# A helical minibinder against a Branchiibius polyketide cyclase

The target is a polyketide cyclase from Branchiibius, or possibly one domain of it: MVTTERTFRVNVPVERARAYLRDFANAIDWDPGTVSCVQQDDGPIAQGTKWDNVSEVFGRKTDLTYELTRDDPQRIIFKGTNKTATSIDDITLTEIGDGALDLRYRSEVTFNGIAKVASPFLKVAFTKIAAEMERDMPGIIEQKA

The starting binder has 75 residues: RRRRRRRRSRRDRRRRRRRRRILRAFFMRLIKRYIRRVLRRNGDDDDEELAEMLLNFLEDLDDDELVDLFRNLFR

Predicted structure:
């Protein structure tokens, strides 16, 4: 299992950040690993909503199906799956006053089969992505949320 | 006295740079051997493609990232 976790300040109210982040199609804005992310159905976003996701690591594109598995006012969890991996993106939004929040982004990726051999390399790659997200997500959310 | 401290400081920076280059080359060699050993033993085309992708990724790492990879591979 490969895990990363970052906590950083975002200067928007929790309700605005949540509305933006719970739509996983917006991951194309803030996740450097996402190539495309398209909602499967044309419904309102709710627990159980799914996206067809294409991610890229090591120059290789990988398809995943993501599902919104937790859709709470202060906690959003996406679960991505394919034949080789399960990804959990666990977002906590904590109000800190003055229209600001602390965003905790935890990523847990579990691999099976031959993909397990790449796990140490994926840890490095995901750590790079997590650092980029910590650097860039506050500005992106503040602009687009 | 300032000139001696400046020379010592420059000499220390050169030693640190040389040490980093030596360590980088050592880690690169060990990690490349690991990739070849684990992924190329079976002769599978998919394993060979994965090995090439990992080798290319390896070349783009900075020194800190390379050290992190080494620790993850070899504890």
């Amino acid at each position: 299992m490969v895990t990363t976790e970052r906590t950083f300040r975002v200067n928007v109210p929790v309700e605005r950040a949540r509305a933006y982040l719970r739509d996983f199609a917006n991951a194309i804005d803030w996740d450097p690993g996402t190539v495309s992310c398209v909602q499967q159905d044309d419904g309102p976003i709710a627990q159980g909503t799914k996206w067809d996701n294409v991610s890229e690591v090591f120059g290789r594109k990988t398809d995943l199906t993501y599902e919104l598995t937790r859709d709470d006012p202060q906690r959003i969890i996406f679960k991505g799956t394919n034949k080789t991996a399960t990804s959990i993106d666990d977002i906590t939004l904590t109000e800190i006053g003055d229209g600001a929040l602390d965003l905790r982004y935890r990523s847990e990726v579990t691999f099976n089969g031959i993909a397990k051999v790449a796990s140490p390399f994926l840890k490095v790659a995901f750590t790079k992505i997590a650092a980029e997200m910590e650097r860039d997500m506050p500005g992106i959310i503040e602009q687009k949320a | 006295r300032r000139r001696r401290r400046r020379r010592r400081s420059r000499r220390d920076r050169r030693r640190r740079r040389r040490r980093r280059r030596i360590l980088r080359a050592f880690f690169m060699r060990l990690i490349k051997r690991y990739i070849r050993r684990v992924l190329r033993r079976n002769g599978d085309d998919d394993d060979e493609e994965l090995a090439e992708m990992l080798l290319n990724f390896l070349e783009d790492l900075d020194d800190d990232e390379l050290v992190d990879l080494f620790r993850n591979l070899f504890r």

The binder's three helices gather around a largely nonpolar helical stretch of the target. Target F121 sits in the middle, surrounded by binder I31, I35, L54, F57, L69 and L73, with target V117, P120, V124 and A125 extending the surface. On one flank, binder helix 2 meets the target's loop residue F58 and strand residue R60. On another, binder E65 forms a salt bridge with target K128.

All structures here are computed, and every binding outcome is a prediction from a modeled interface, not a measurement. Each trial modifies the working design, the best so far, and is compared with it.

## Around target V124 and F121

Trial 1 combines D47→L, L61→D and D68→T, and is predicted to diminish binding. The model cannot place this variant reliably, so only the old contacts guide us. Binder L61 lies against target V124, D68 grazes it, and D47 has no stable partner. Putting a charge at 61 may spoil a nonpolar contact, but the effects cannot be separated.

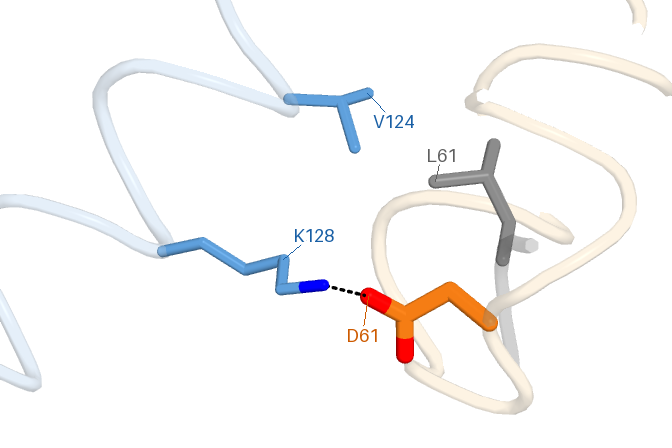
L61→D near target V124 and K128, with the old side chain gray, the new one orange and target residues blue. Dashes in these pictures mark polar contacts in a single prediction; the description keeps to bonds found in a majority of the models.

In trial 2, E65→R is predicted to diminish binding. The glutamate pairs with target K128, whereas arginine would set one positive charge against another. That is a likely cause, though the variant's placement is too uncertain to show it.

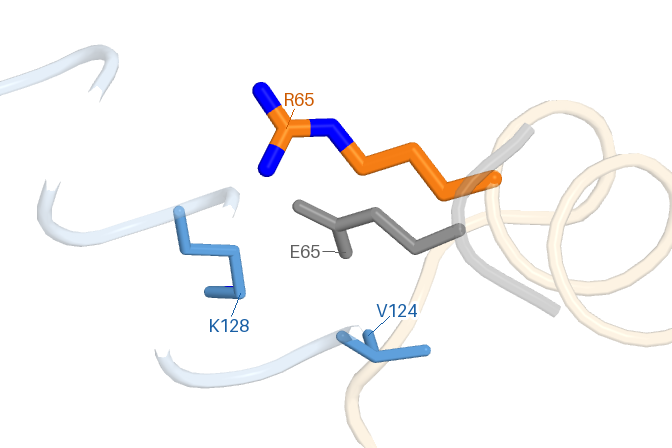
E65→R beside target V124 and K128, with the variant overlaid on the earlier pose.

Trial 3 brings I35→F, V38→R and L73→M, which together are predicted to diminish binding. Originally, binder I35 touches target F121, V38 touches V117, and L73 covers P120 and F121. No dependable complex emerges, perhaps because of added bulk or a charge on this greasy surface.

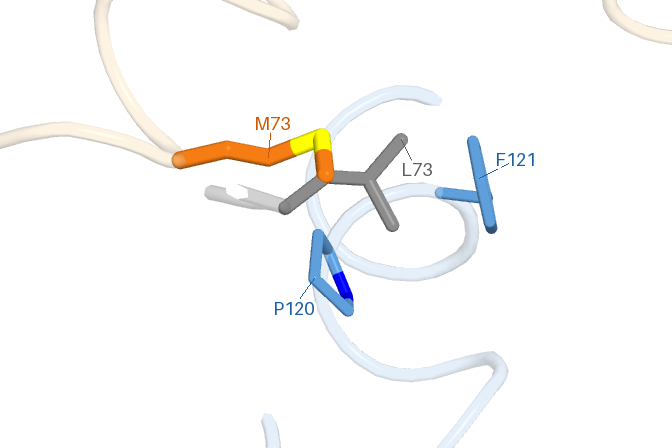
L73→M beside target P120 and F121.

D68→L, in trial 4, is predicted to boost binding. Where aspartate only brushes target V124, leucine settles against it, and binder L39 also gains contact with target I114. A hydrocarbon side chain presumably suits valine better than a carboxylate, which is costly to strip of water. L68 joins the working design.

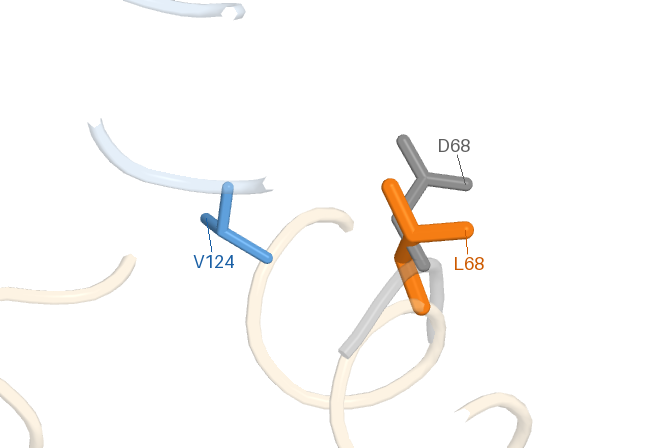
D68→L beside target V124.

## Along the target's helical face, I114 to K128

Trial 5 makes L50→A and is predicted to diminish binding sharply. This helix 2 leucine rests on target I114, and the alanine variant has no trustworthy pose. The shorter side chain probably leaves a gap at the interface or between the binder's own helices.

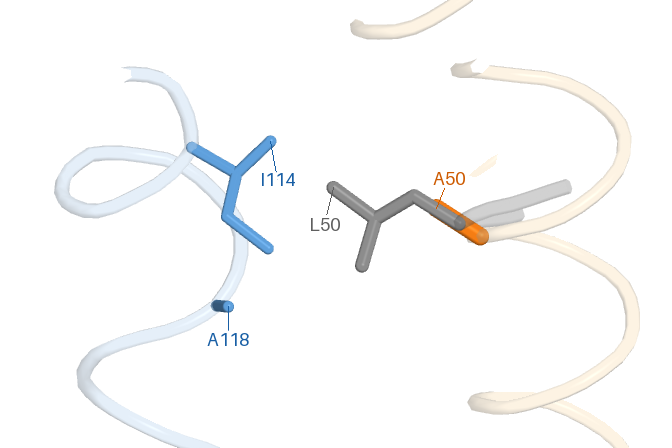
L50→A near target I114 and A118.

For Y34→V, V38→Y and D60→Y in trial 6, the prediction is greatly diminished binding. Binder Y34 skims target V117 and V38 sits against it, while binder D60 makes no lasting contact. Exchanging large and small side chains on helix 1 may upset that fit, but the variant cannot be positioned well enough to tell.

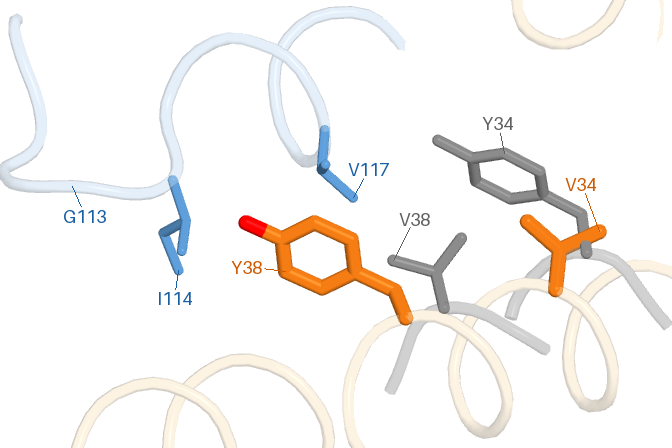
V38→Y and Y34→V near target G113, I114 and V117.

Trial 7 introduces L69→W, which is predicted to diminish binding severely. The leucine nestles among target P120, F121 and V124. Tryptophan is also hydrophobic, yet yields no convincing complex, suggesting that this spot demands a particular size and shape.

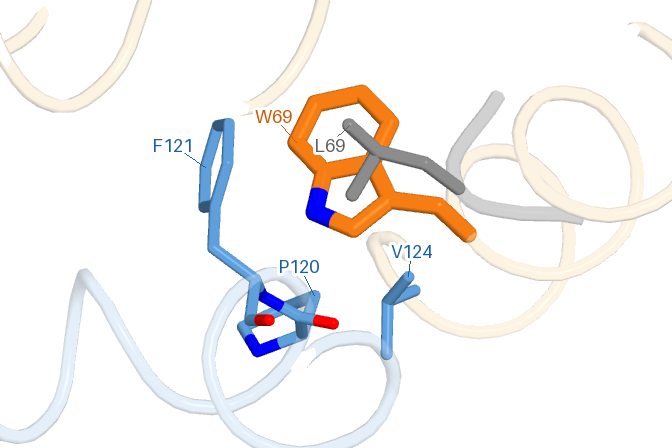
L69→W among target P120, F121 and V124, with the variant overlaid on the earlier pose.

Together, E49→Y, L61→Y and L69→A in trial 8 are predicted to diminish binding by a wide margin. Binder E49 has a salt bridge to target R60 in the working design, and L61 lightly touches V124 and K128. The variant, whose placement is unresolved, gives up both the acid and the leucine at 69, and either loss could matter.

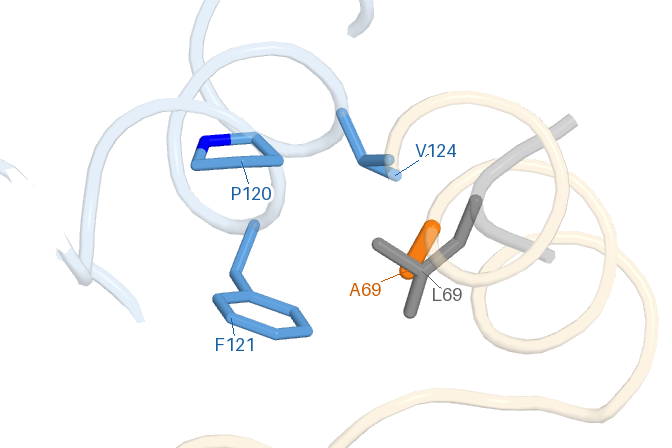
L69→A among target P120, F121 and V124.

Trial 9 tests I31→R, D47→E and E65→K, and binding is predicted to diminish steeply. Binder I31 contacts target F121, D47 just reaches I114, and E65 lies against V124 while pairing with K128. No reliable pose results. Arginine in the nonpolar center and lysine facing lysine are both plausible causes.

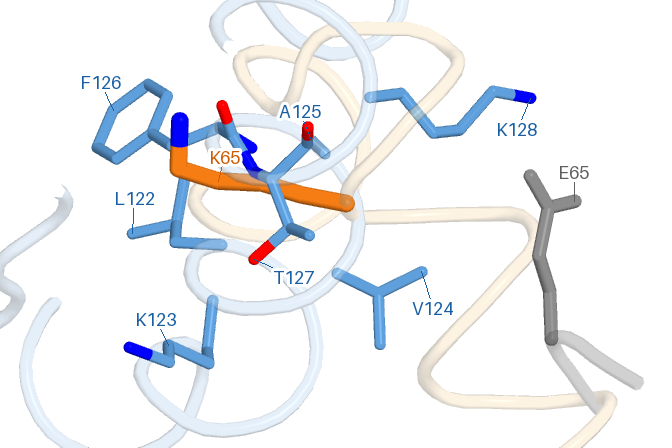
E65→K along target L122 to K128, with the variant overlaid on the earlier pose.

## Binder helix 2 and target F58

In trial 10, F57→Y is predicted to boost binding. The phenylalanine touches target F58, F121, V124 and A125. Tyrosine keeps all but V124 and adds a hydrogen bond to the A125 backbone, while binder E65 stops packing against K128 but retains the salt bridge. The new hydroxyl seems to repay those losses by finding a polar partner while the ring stays in place. Y57 is carried forward.

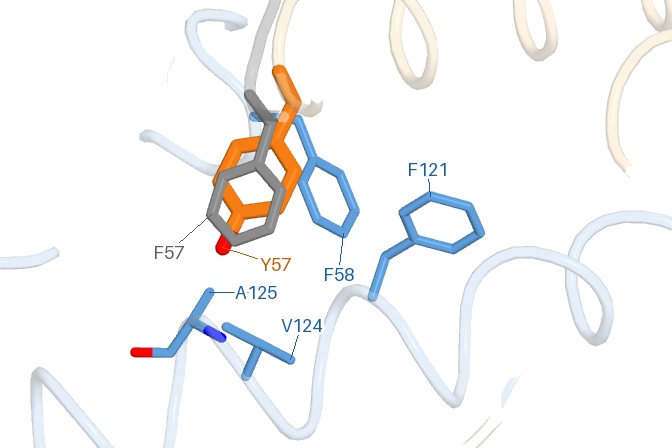
F57→Y among target F58, F121, V124 and A125.

Trial 11 combines D47→S, M53→I and L68→M, and is predicted to boost binding strongly. Serine only grazes target I114, which aspartate had come to lie against. Isoleucine keeps methionine's contacts with target F58 and R60, and M68 holds V124 while extending to T127. Binder Y57 loses its packing on A125 but keeps the hydrogen bond.

Less charge beside I114, a stiffer side chain at 53 and a longer reach at 68 could each help, though none is tested alone. All three enter the working design.

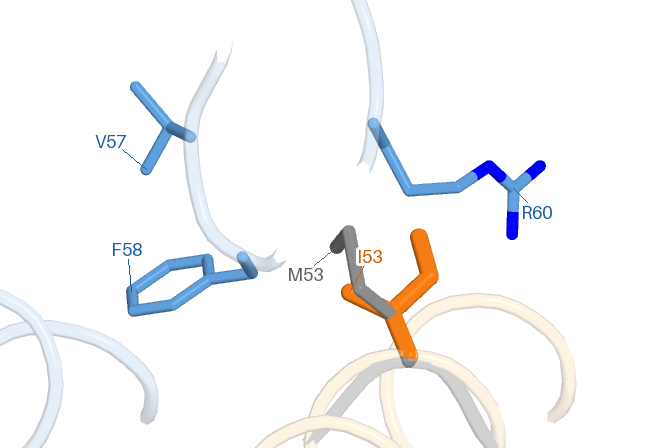
M53→I near target V57, F58 and R60.

## The nonpolar patch and its charged edges

L39→A, in trial 12, is predicted to diminish binding. The leucine at the end of helix 1 spans target I114 and V117, whereas alanine maintains contact with neither. This end of the patch apparently needs a side chain long enough to cover it.

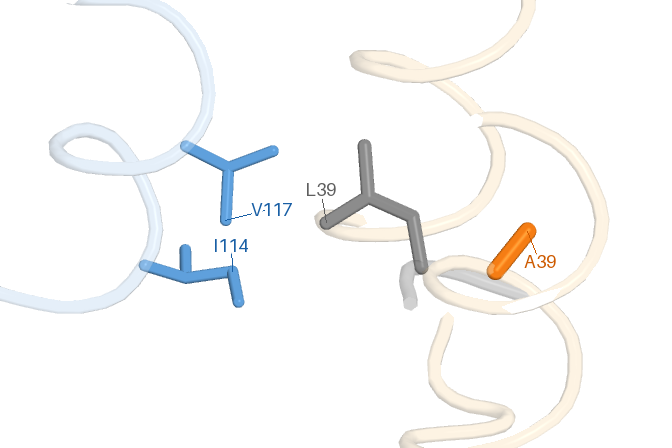
L39→A beside target I114 and V117.

With L39→E, L54→M and L73→G, trial 13 is predicted to diminish binding drastically. Binder L39 covers target I114 and V117, L54 meets F58, A118 and F121, and L73 rests on P120 and F121. The variant finds no credible placement. A charge at 39 and a glycine at 73 may both erode the packing, and glycine also tends to loosen helices.

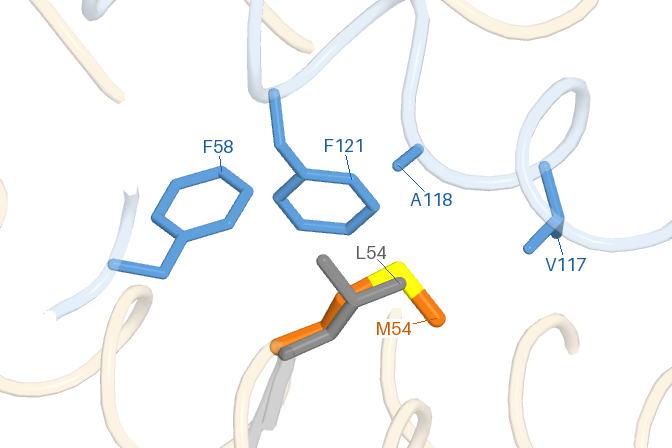
L54→M among target F58, V117, A118 and F121.

Trial 14 makes R6→E, E65→D and L73→I, and is predicted to leave binding about the same. Binder position 6 has no steady target partner either way, and I73 retains leucine's contacts with P120 and F121. D65 preserves the V124 contact and the K128 salt bridge, and also packs against that lysine. Binder N72 picks up target K123, but the extra contacts bring no evident gain, and the working design stands.

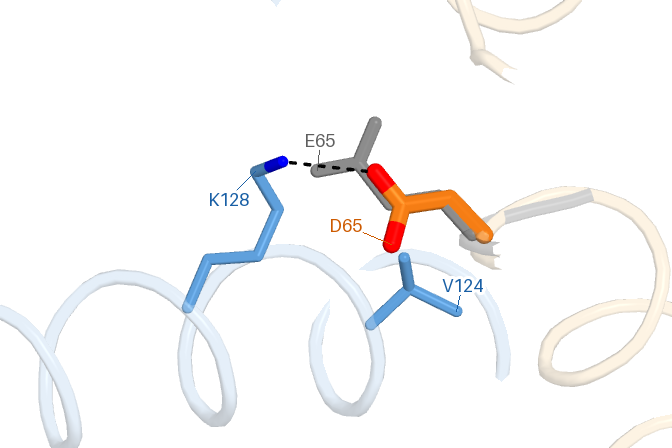
E65→D beside target V124 and K128.

On its own in trial 15, E65→D leaves predicted binding essentially unchanged. Aspartate again touches target V124 and both packs and pairs with K128. Set beside trial 2, this suggests that charge matters more than length here. E65 stays.

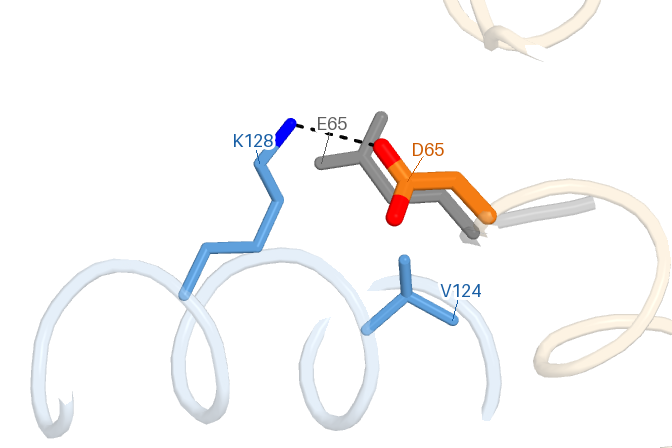
E65→D as a single substitution, with target V124 and K128.

Trial 16 combines I35→F, E49→I and L69→R, and is predicted to diminish binding substantially. It enlarges a side chain touching target F121, removes the acid paired with R60, and puts a charge where leucine meets P120, F121 and V124. Any of these could contribute, and the model offers no firm pose to distinguish them.

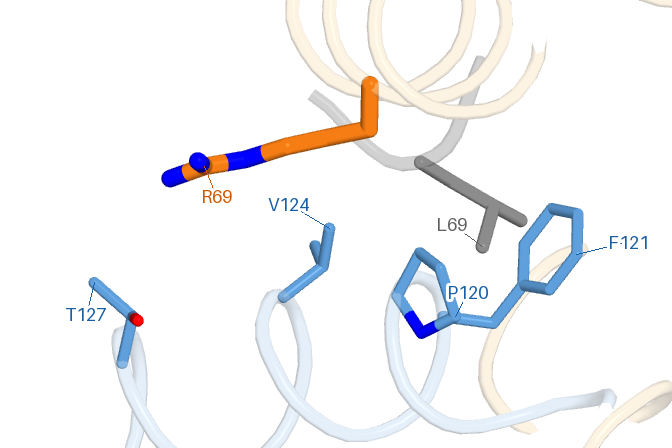
L69→R near target P120, F121, V124 and T127.

## The interface as a whole

The best design comes from trial 11 and differs from the start by D47→S, M53→I, F57→Y and D68→M. It is predicted to bind far better than the starting binder, with a confidently modeled interface.

Its sequence is: RRRRRRRRSRRDRRRRRRRRRILRAFFMRLIKRYIRRVLRRNGDDDSEELAEILLNYLEDLDDDELVMLFRNLFR

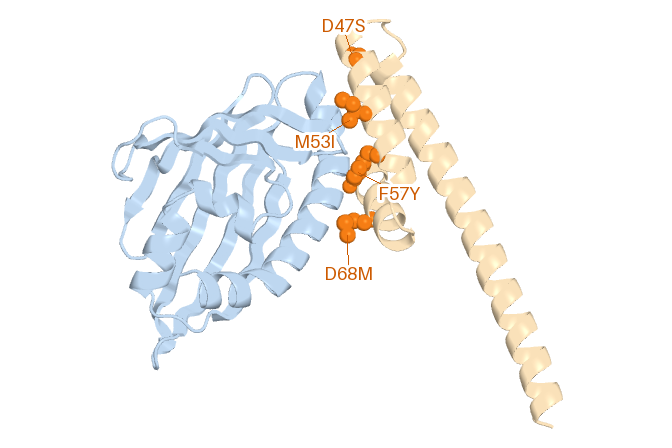
The final complex, with the target pale blue, the binder pale orange and side chains that differ from the start as orange spheres.

The predictions favor closely fitted aliphatic side chains around target F121, supplied by binder I31, I35, L54, L69 and L73, with isoleucine apparently tolerated at 73. Toward target I114 and V117, they favor keeping V38 and the leucines at 39 and 50. Position 68 does better with leucine or methionine against target V124 than with aspartate.

Helix 2 does best with tyrosine at 57, hydrogen bonded to the target's A125 backbone. Isoleucine at 53, against target F58 and R60, and serine at 47 are supported only as a set with M68. At the edges, the predictions favor either acid at 65 facing target K128. The best design also keeps E49 opposite R60, though that position is never varied alone.

The clearest things to avoid are a positive charge at 65, tryptophan at 69, and alanine at 39 or 50. Introducing charge into the nonpolar center also looks unfavorable, although that evidence comes only from combined substitutions.